Biochemist: The target is a VOC domain-containing protein from an Acidimicrobiia bacterium.

Target sequence: MEIKRISWLGSSTDDRAAMTAFFRDQLGMTLTVDVKGFSRLTTSNGDRIEFFGPDSVEHDQLDTGPVAGFLVDDVAASRQELIDAGVTSCTEIEHSNDGHRWFYFRAPDVNFYELCETPEPRPVKSSRP

Starting minibinder: MKRFEELSFRYESDKAKISMRSAVNQAEFHLRHDLGVRTFEILDVTITPDGNTATVEVSVEVD

The two are predicted to dock like this:
């Protein structure tokens, strides 16, 4: 596999508002999304950190601290490479309606990491409220 | 003169649950690449309990 970049960092938090404010105000990151249960802050080069609050149903893998996401071309192929190398901790591949795919695995330090791919979104009808 | 309008996008899935992360990403891509909007704000994301439908409300600059 080819690791293209570290493109994402995700964390569950009991205090999304405080985490959001810290990264915005102390680290100077740009807050680009702030809705109930979810924050996204962006670096100057477009990489992202996302916080998931108690109102968001997200992955257990995020509960123990920040998880780094590495961008690959094909998560299914990369997952099989890890399995063939003896990694026994690879989760099932998850995906969303837009075709975004990811899975988690444990490194030798037993912490979770993510491999992800980001396909092009599929637009549907739009409407004005 | 510059104005802001509210738009609503609906995303449906038969096979995979829609995540908050996915719904936001899809809306932003649609705004930037399909609609050519450069200035917008995501106002709200609502996902149905079954995870099969997401509604994303946005504010966009027009004109």
């Amino acid at each position: 596999m080819e690791i293209k970049r570290i493109s994402w960092l995700g964390s569950s938090t009991d205090d999304r508002a405080a985490m959001t404010a810290f990264f915005r105000d102390q680290l100077g990151m740009t807050l680009t999304v702030d809705v109930k249960g979810f924050s996204r802050l962006t670096t100057s080069n477009g990489d992202r950190i996302e916080f998931f609050g108690p109102d968001s149903v997200e992955h257990d893998q995020l509960d123990t601290g920040p998880v780094a996401g590495f961008l690959v071309d094909d998560v299914a192929a990369s997952r099989q490479e890890l399995i063939d190398a003896g990694v026994t901790s690879c989760t099932e591949i998850e995906h969303s309606n837009d075709g975004h795919r990811w899975f988690y695995f444990r490194a030798p330090d037993v912490n979770f990491y993510e491999l992800c791919e980001t396909p092009e979104p599929r637009p549907v009808k739009s409407s004005r409220p | 003169m510059k104005r802001f309008e509210e738009l609503s996008f609906r995303y449906e899935s038969d096979k995979a649950k829609i995540s908050m992360r996915s719904a936001v990403n899809q809306a932003e891509f649609h705004l930037r690449h399909d609609l050519g909007v450069r200035t917008f704000e995501i106002l709200d994301v609502t996902i149905t309990p079954d995870g099969n439908t997401a509604t994303v409300e946005v504010s966009v600059e027009v004109d």

Structural biologist: All structures and binding effects here are predicted by computation, with no experimental measurements behind them.

Biochemist: What does p.Glu12Lys do in the binder's first strand?

Structural biologist: The starting design has no reliable docking position, so Glu12 has no known partner. Predicted binding is essentially unchanged, and the charge reversal leaves the placement uncertain.

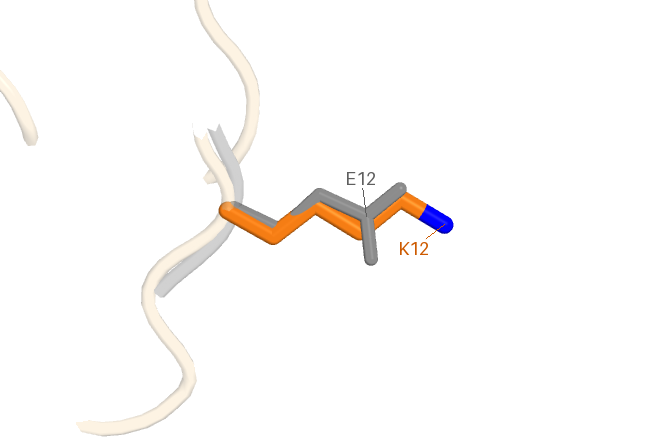
Close-up of p.Glu12Lys, with the old side chain gray, the new one orange, and no target residue (blue in these views) near enough to draw. Each close-up shows one of several predicted models, with close polar atoms joined by dashes; the discussion ignores those that don't recur across predictions.

Biochemist: And p.Val24Leu, in the helix?

Structural biologist: Val24 has no assignable contacts either. The variant scores about level with the start. A slightly longer hydrophobic side chain does not settle the docking.

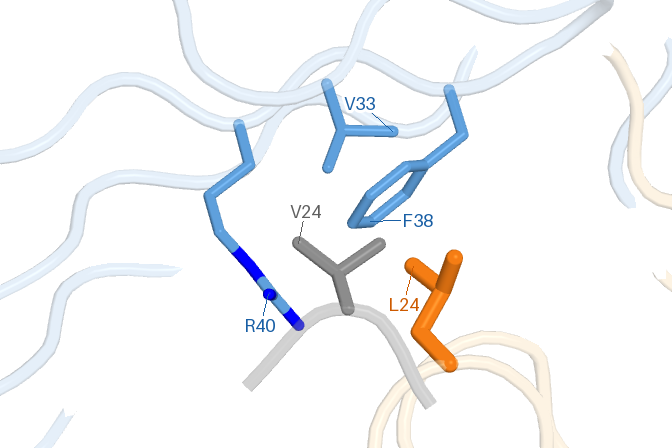
Binder p.Val24Leu with target Val33, Phe38 and Arg40.

Biochemist: What about p.Glu6Val, in the first strand?

Structural biologist: Glu6 has no defined partner, and computed binding holds steady. Valine generally suits strands, but no clear interface emerges.

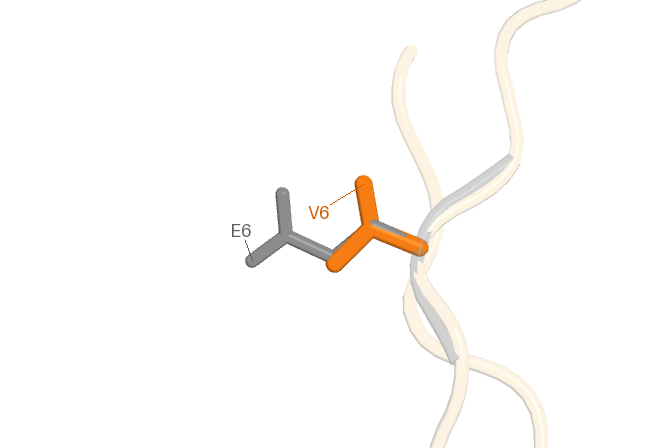
Binder p.Glu6Val, with no target residue near enough to draw.

Biochemist: How does p.Ser22Asn + p.Asp44Tyr fare?

Structural biologist: Ser22 is in the helix and Asp44 in the second strand, both without trustworthy contacts. The pair is predicted to impair binding. Both side chains grow, but with the docking unresolved, I cannot blame either.

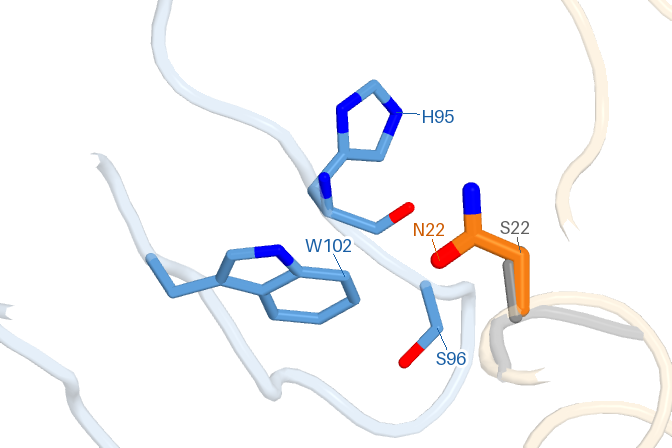
Binder p.Ser22Asn with target His95, Ser96 and Trp102.

Biochemist: And p.Glu6Ser + p.Arg10Val?

Structural biologist: Neither first-strand residue has an established partner. Predicted binding stays about the same. Removing these opposite charges leaves the binder without a definite site.

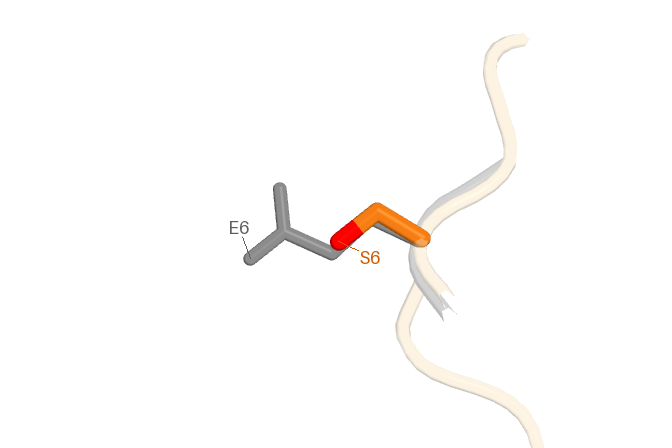
Binder p.Glu6Ser, with no target residue near enough to draw.

Biochemist: What happens with p.Arg21Tyr + p.Glu28Leu?

Structural biologist: Both are charged helix residues whose contacts cannot yet be read. Computed binding goes down. The helix might need one of those charges, but the docking is too uncertain to tell.

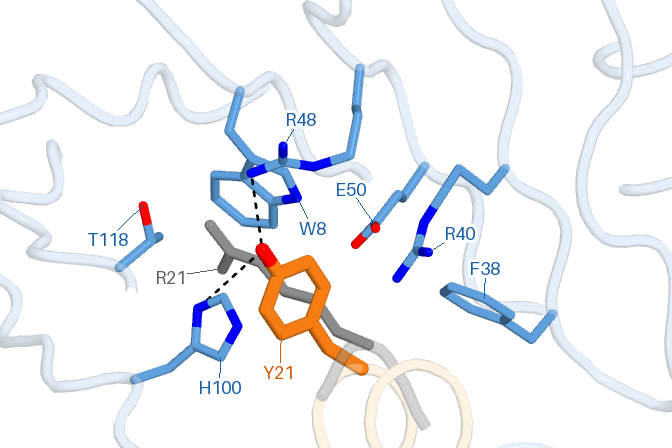
Binder p.Arg21Tyr with target residues including Trp8, Arg48 and Glu50.

Biochemist: What of p.Glu5Pro + p.Arg10Asn?

Structural biologist: These first-strand positions also lack known partners. The variant scores much like the start. Proline can disrupt a strand, but an unresolved complex says little about whether it does here.

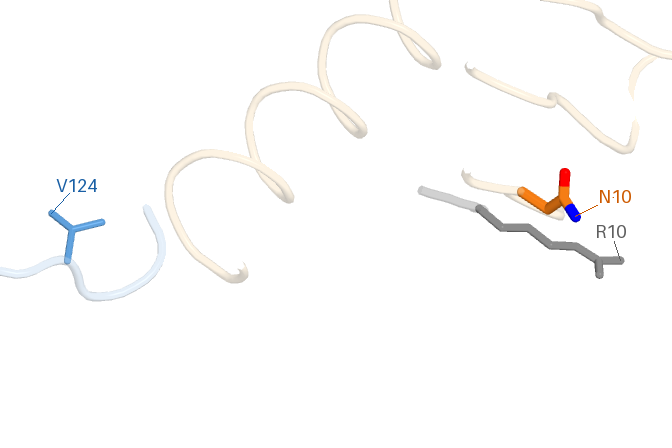
Binder p.Arg10Asn with target Val124.

Biochemist: And p.Phe29Ser, in the helix?

Structural biologist: What Phe29 touches is unclear. Predicted binding is unchanged when a small hydroxyl replaces the ring, and the placement stays doubtful.

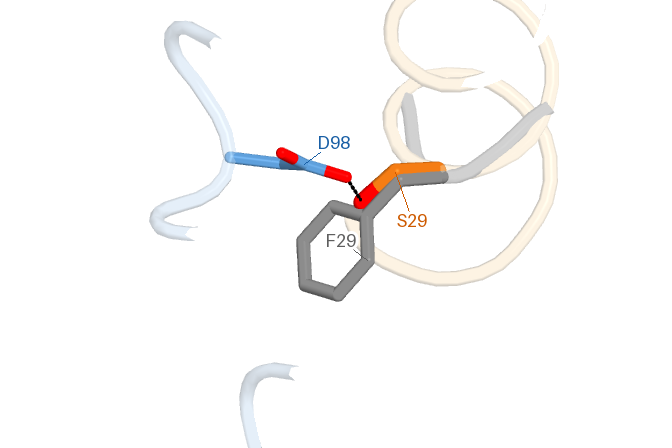
Binder p.Phe29Ser with target Asp98.

Biochemist: What does p.Ala16Gln do?

Structural biologist: Ala16 sits in the loop before the helix, with no identifiable contacts. Computed binding goes up, making this the running best. The binder now docks convincingly: Gln16 hydrogen-bonds to the target's Ile93 and His95 backbone and to the His95 side chain, and rests against Glu94. Its amide can both donate and accept hydrogen bonds, which alanine's methyl cannot, so it probably anchors the loop to that target strand.

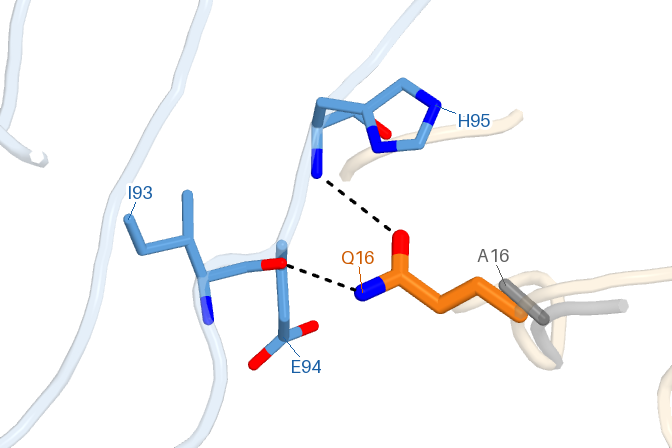
Binder p.Ala16Gln with target Ile93, Glu94 and His95.

Biochemist: With Gln16 kept, what about p.Glu28Tyr?

Structural biologist: Glu28, in the helix, forms a salt bridge with target Arg40. The variant scores about level with the running best, so Glu28 stays. Tyr28 lies against target Val33 instead. Binder Ser19, Met20 and Arg21 gain contacts with target Glu94, Ser56 and Glu58, respectively, while binder Ser22 leaves target Ser96. The gains may offset the lost bridge.

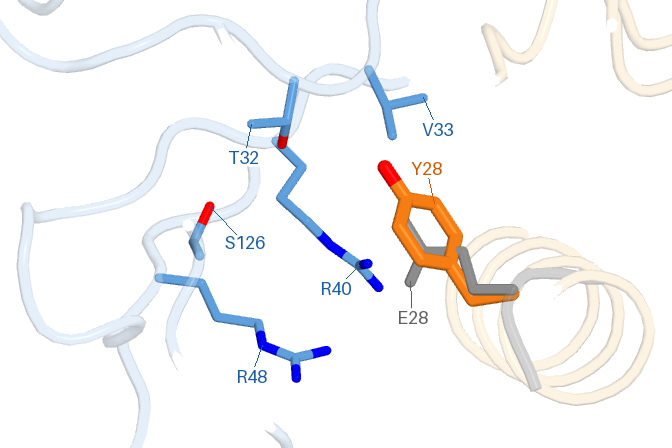
Binder p.Glu28Tyr with target residues including Val33, Arg40 and Arg48.

Biochemist: And p.Val24Phe?

Structural biologist: Val24 now nestles against the target's Val33 and Phe38, a hydrophobic patch on its strands. Predicted binding is sharply reduced, and the defined docking disappears. Phenylalanine is hydrophobic too, so the likely problem is a ring too large for the space under the helix.

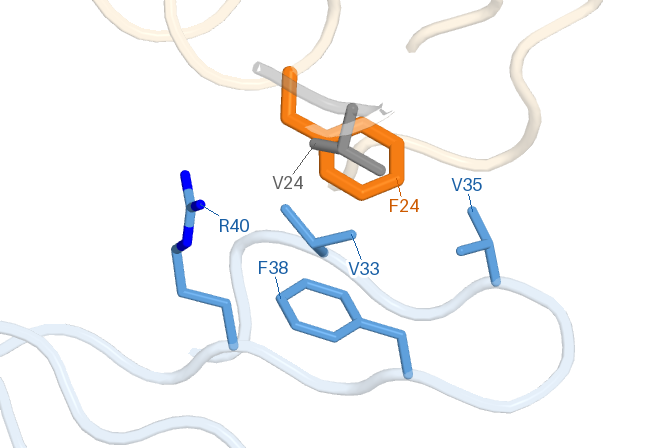
Binder p.Val24Phe with target Val33, Val35, Phe38 and Arg40.

Biochemist: How about p.Val24Tyr + p.Arg32Leu?

Structural biologist: Val24 sits on that same patch, while Arg32, further along the helix, only grazes target Val124. The variant scores far below the running best and cannot be placed reliably. Crowding at position 24 would fit the phenylalanine result, though Leu32 may contribute.

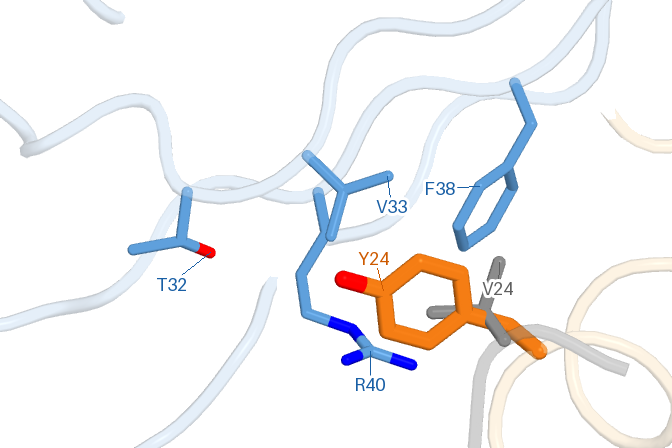
Binder p.Val24Tyr with target Thr32, Val33, Phe38 and Arg40.

Biochemist: What about p.Asp44Asn + p.Val45Pro, in the second strand?

Structural biologist: Asp44 brushes target Val35, and Val45 lies against it. The pair is expected to reduce affinity, and the docking becomes uncertain. Proline lacks a backbone amide hydrogen and could distort the strand, but its effect is not separated from the lost charge.

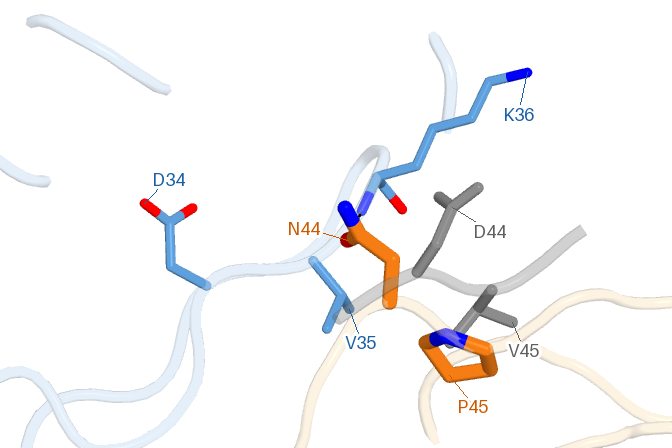
Binder p.Asp44Asn + p.Val45Pro with target Asp34, Val35 and Lys36.

Biochemist: And p.Met20Phe?

Structural biologist: Met20, in the helix, leans on target Phe38. The substitution is predicted to improve binding and joins Gln16 in the running best. Phe20 keeps that contact and extends to target Gly37, Asp55 and Ser56, while binder Arg21 also meets Phe38. There seems to be room here for a flat, rigid ring to cover more surface than methionine does.

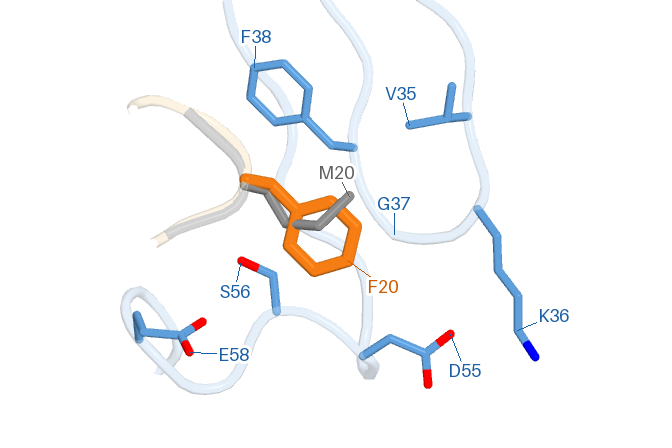
Binder p.Met20Phe with target residues including Gly37, Phe38, Asp55 and Ser56.

Biochemist: What does p.Val24Trp + p.Glu28Ser do on that background?

Structural biologist: Val24 contacts target Val33 and Phe38, and Glu28 pairs with target Arg40. Computed binding goes down steeply, with no dependable docking left. Tryptophan probably overfills the site, as the other aromatics seem to. Serine also gives up the salt bridge without tyrosine's bulk to compensate, so both could matter.

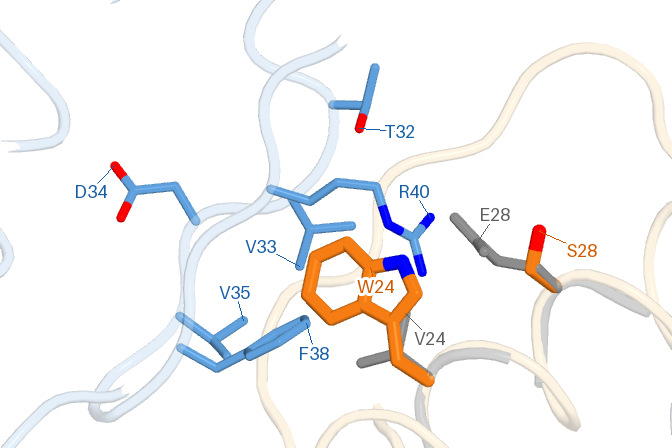
Binder p.Val24Trp + p.Glu28Ser, laid onto the earlier design's pose, with target residues including Val33, Phe38 and Arg40.

Biochemist: How does p.Gln26Asn + p.Asp63Asn compare?

Structural biologist: Gln26, in the helix, touches target Ser96 and Asn97 and hydrogen-bonds to the latter. Asp63, at the binder's C-terminus, has no persistent contact. Predicted binding is improved, and both substitutions enter the running best. Asn26 keeps the same neighbors but bonds to the Asn97 backbone, while binder Arg21 loses contact with target Phe52. Asn63 still has no steady partner. The shorter amide may fit that target loop better, or shedding a negative charge may help against an acidic target; this pair cannot distinguish them.

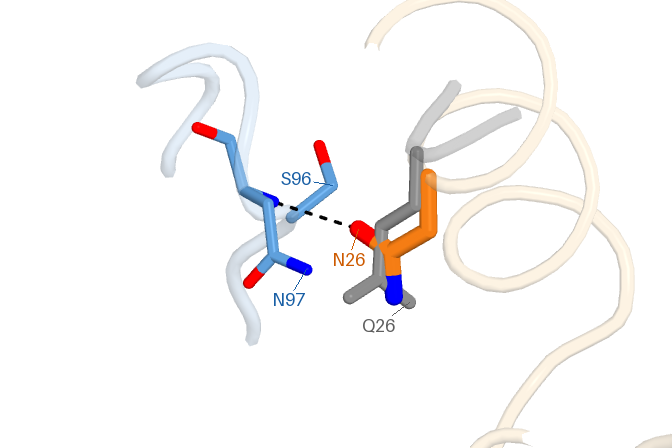
Binder p.Gln26Asn with target Ser96 and Asn97.

Biochemist: And p.Ser19Gly + p.Phe29Ser?

Structural biologist: Ser19, just before the helix, touches target Glu58 and hydrogen-bonds to Glu94. Phe29 lies against target Asn97 and Asp98. The variant scores far above the running best and replaces it. Gly19 only skims target Val57 and Glu58, and Ser29 keeps contact with Asp98. Binder Lys17 gains a salt bridge to target Glu94, and Gln16 settles against target His95. Binder Arg21, Ser22 and Ile42 lose close packing with target Glu50, Trp102 and Val33, respectively.

Glycine may let the loop adjust so that Lys17 reaches Glu94, and serine may suit the polar target loop better than a ring. Ser29 alone made no clear difference, but that was before the binder had a defined site, so neither substitution can take sole credit.

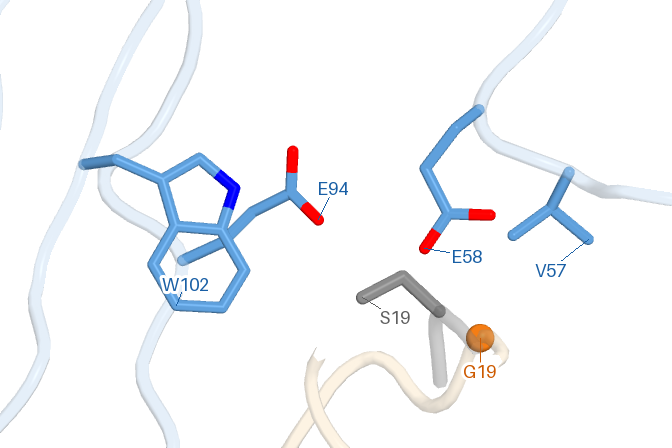
Binder p.Ser19Gly with target Val57, Glu58, Glu94 and Trp102.

Biochemist: Which design is best overall?

Structural biologist: The one carrying p.Ala16Gln + p.Ser19Gly + p.Met20Phe + p.Gln26Asn + p.Phe29Ser + p.Asp63Asn. Its predicted binding is far above the start, and its interface is modelled with confidence.

Final sequence: MKRFEELSFRYESDKQKIGFRSAVNNAESHLRHDLGVRTFEILDVTITPDGNTATVEVSVEVN

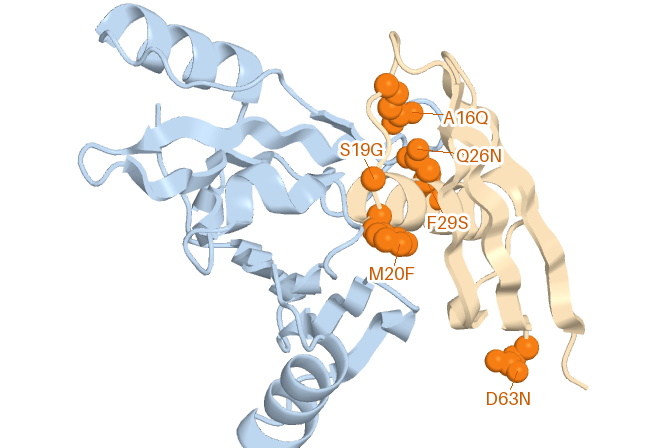
The whole final complex, with the target pale blue, the binder pale orange, and side chains that differ from the start as orange spheres.

Biochemist: What does this target want from a binder?

Structural biologist: The predictions favor a helix laid across the target's strands, anchored by the preceding loop. That loop benefits from an amide at position 16, which in the final model hydrogen-bonds to target His95 and Asn97, and it presents Lys17 to target Glu94.

On the hydrophobic side, they favor an aromatic ring at binder position 20, over target Gly37, Phe38 and Ser56, and a compact valine at 24, against target Val33 and Phe38. Binder Val45 adds contact with target Val35.

The polar center is modelled around binder Arg21, which forms salt bridges with target Glu50 and Glu114, hydrogen-bonds to Tyr104 and, through its backbone, to Glu58, and lies against Trp8, Phe52 and Trp102. Binder Asn25 hydrogen-bonds to target Arg40, Arg48 and Ser96. Neither was substituted alone, so their importance is inferred from contacts. Binder Glu28 pairs with target Arg40, although tyrosine does about as well.

Small polar residues at binder positions 22, 26 and 29 face target Ser96 through Asp98, and glycine is favored at 19, though the evidence for these comes from paired substitutions. The predictions argue most strongly against aromatics at position 24, and more tentatively against proline at 45 or losing the charges at 21 and 28 together.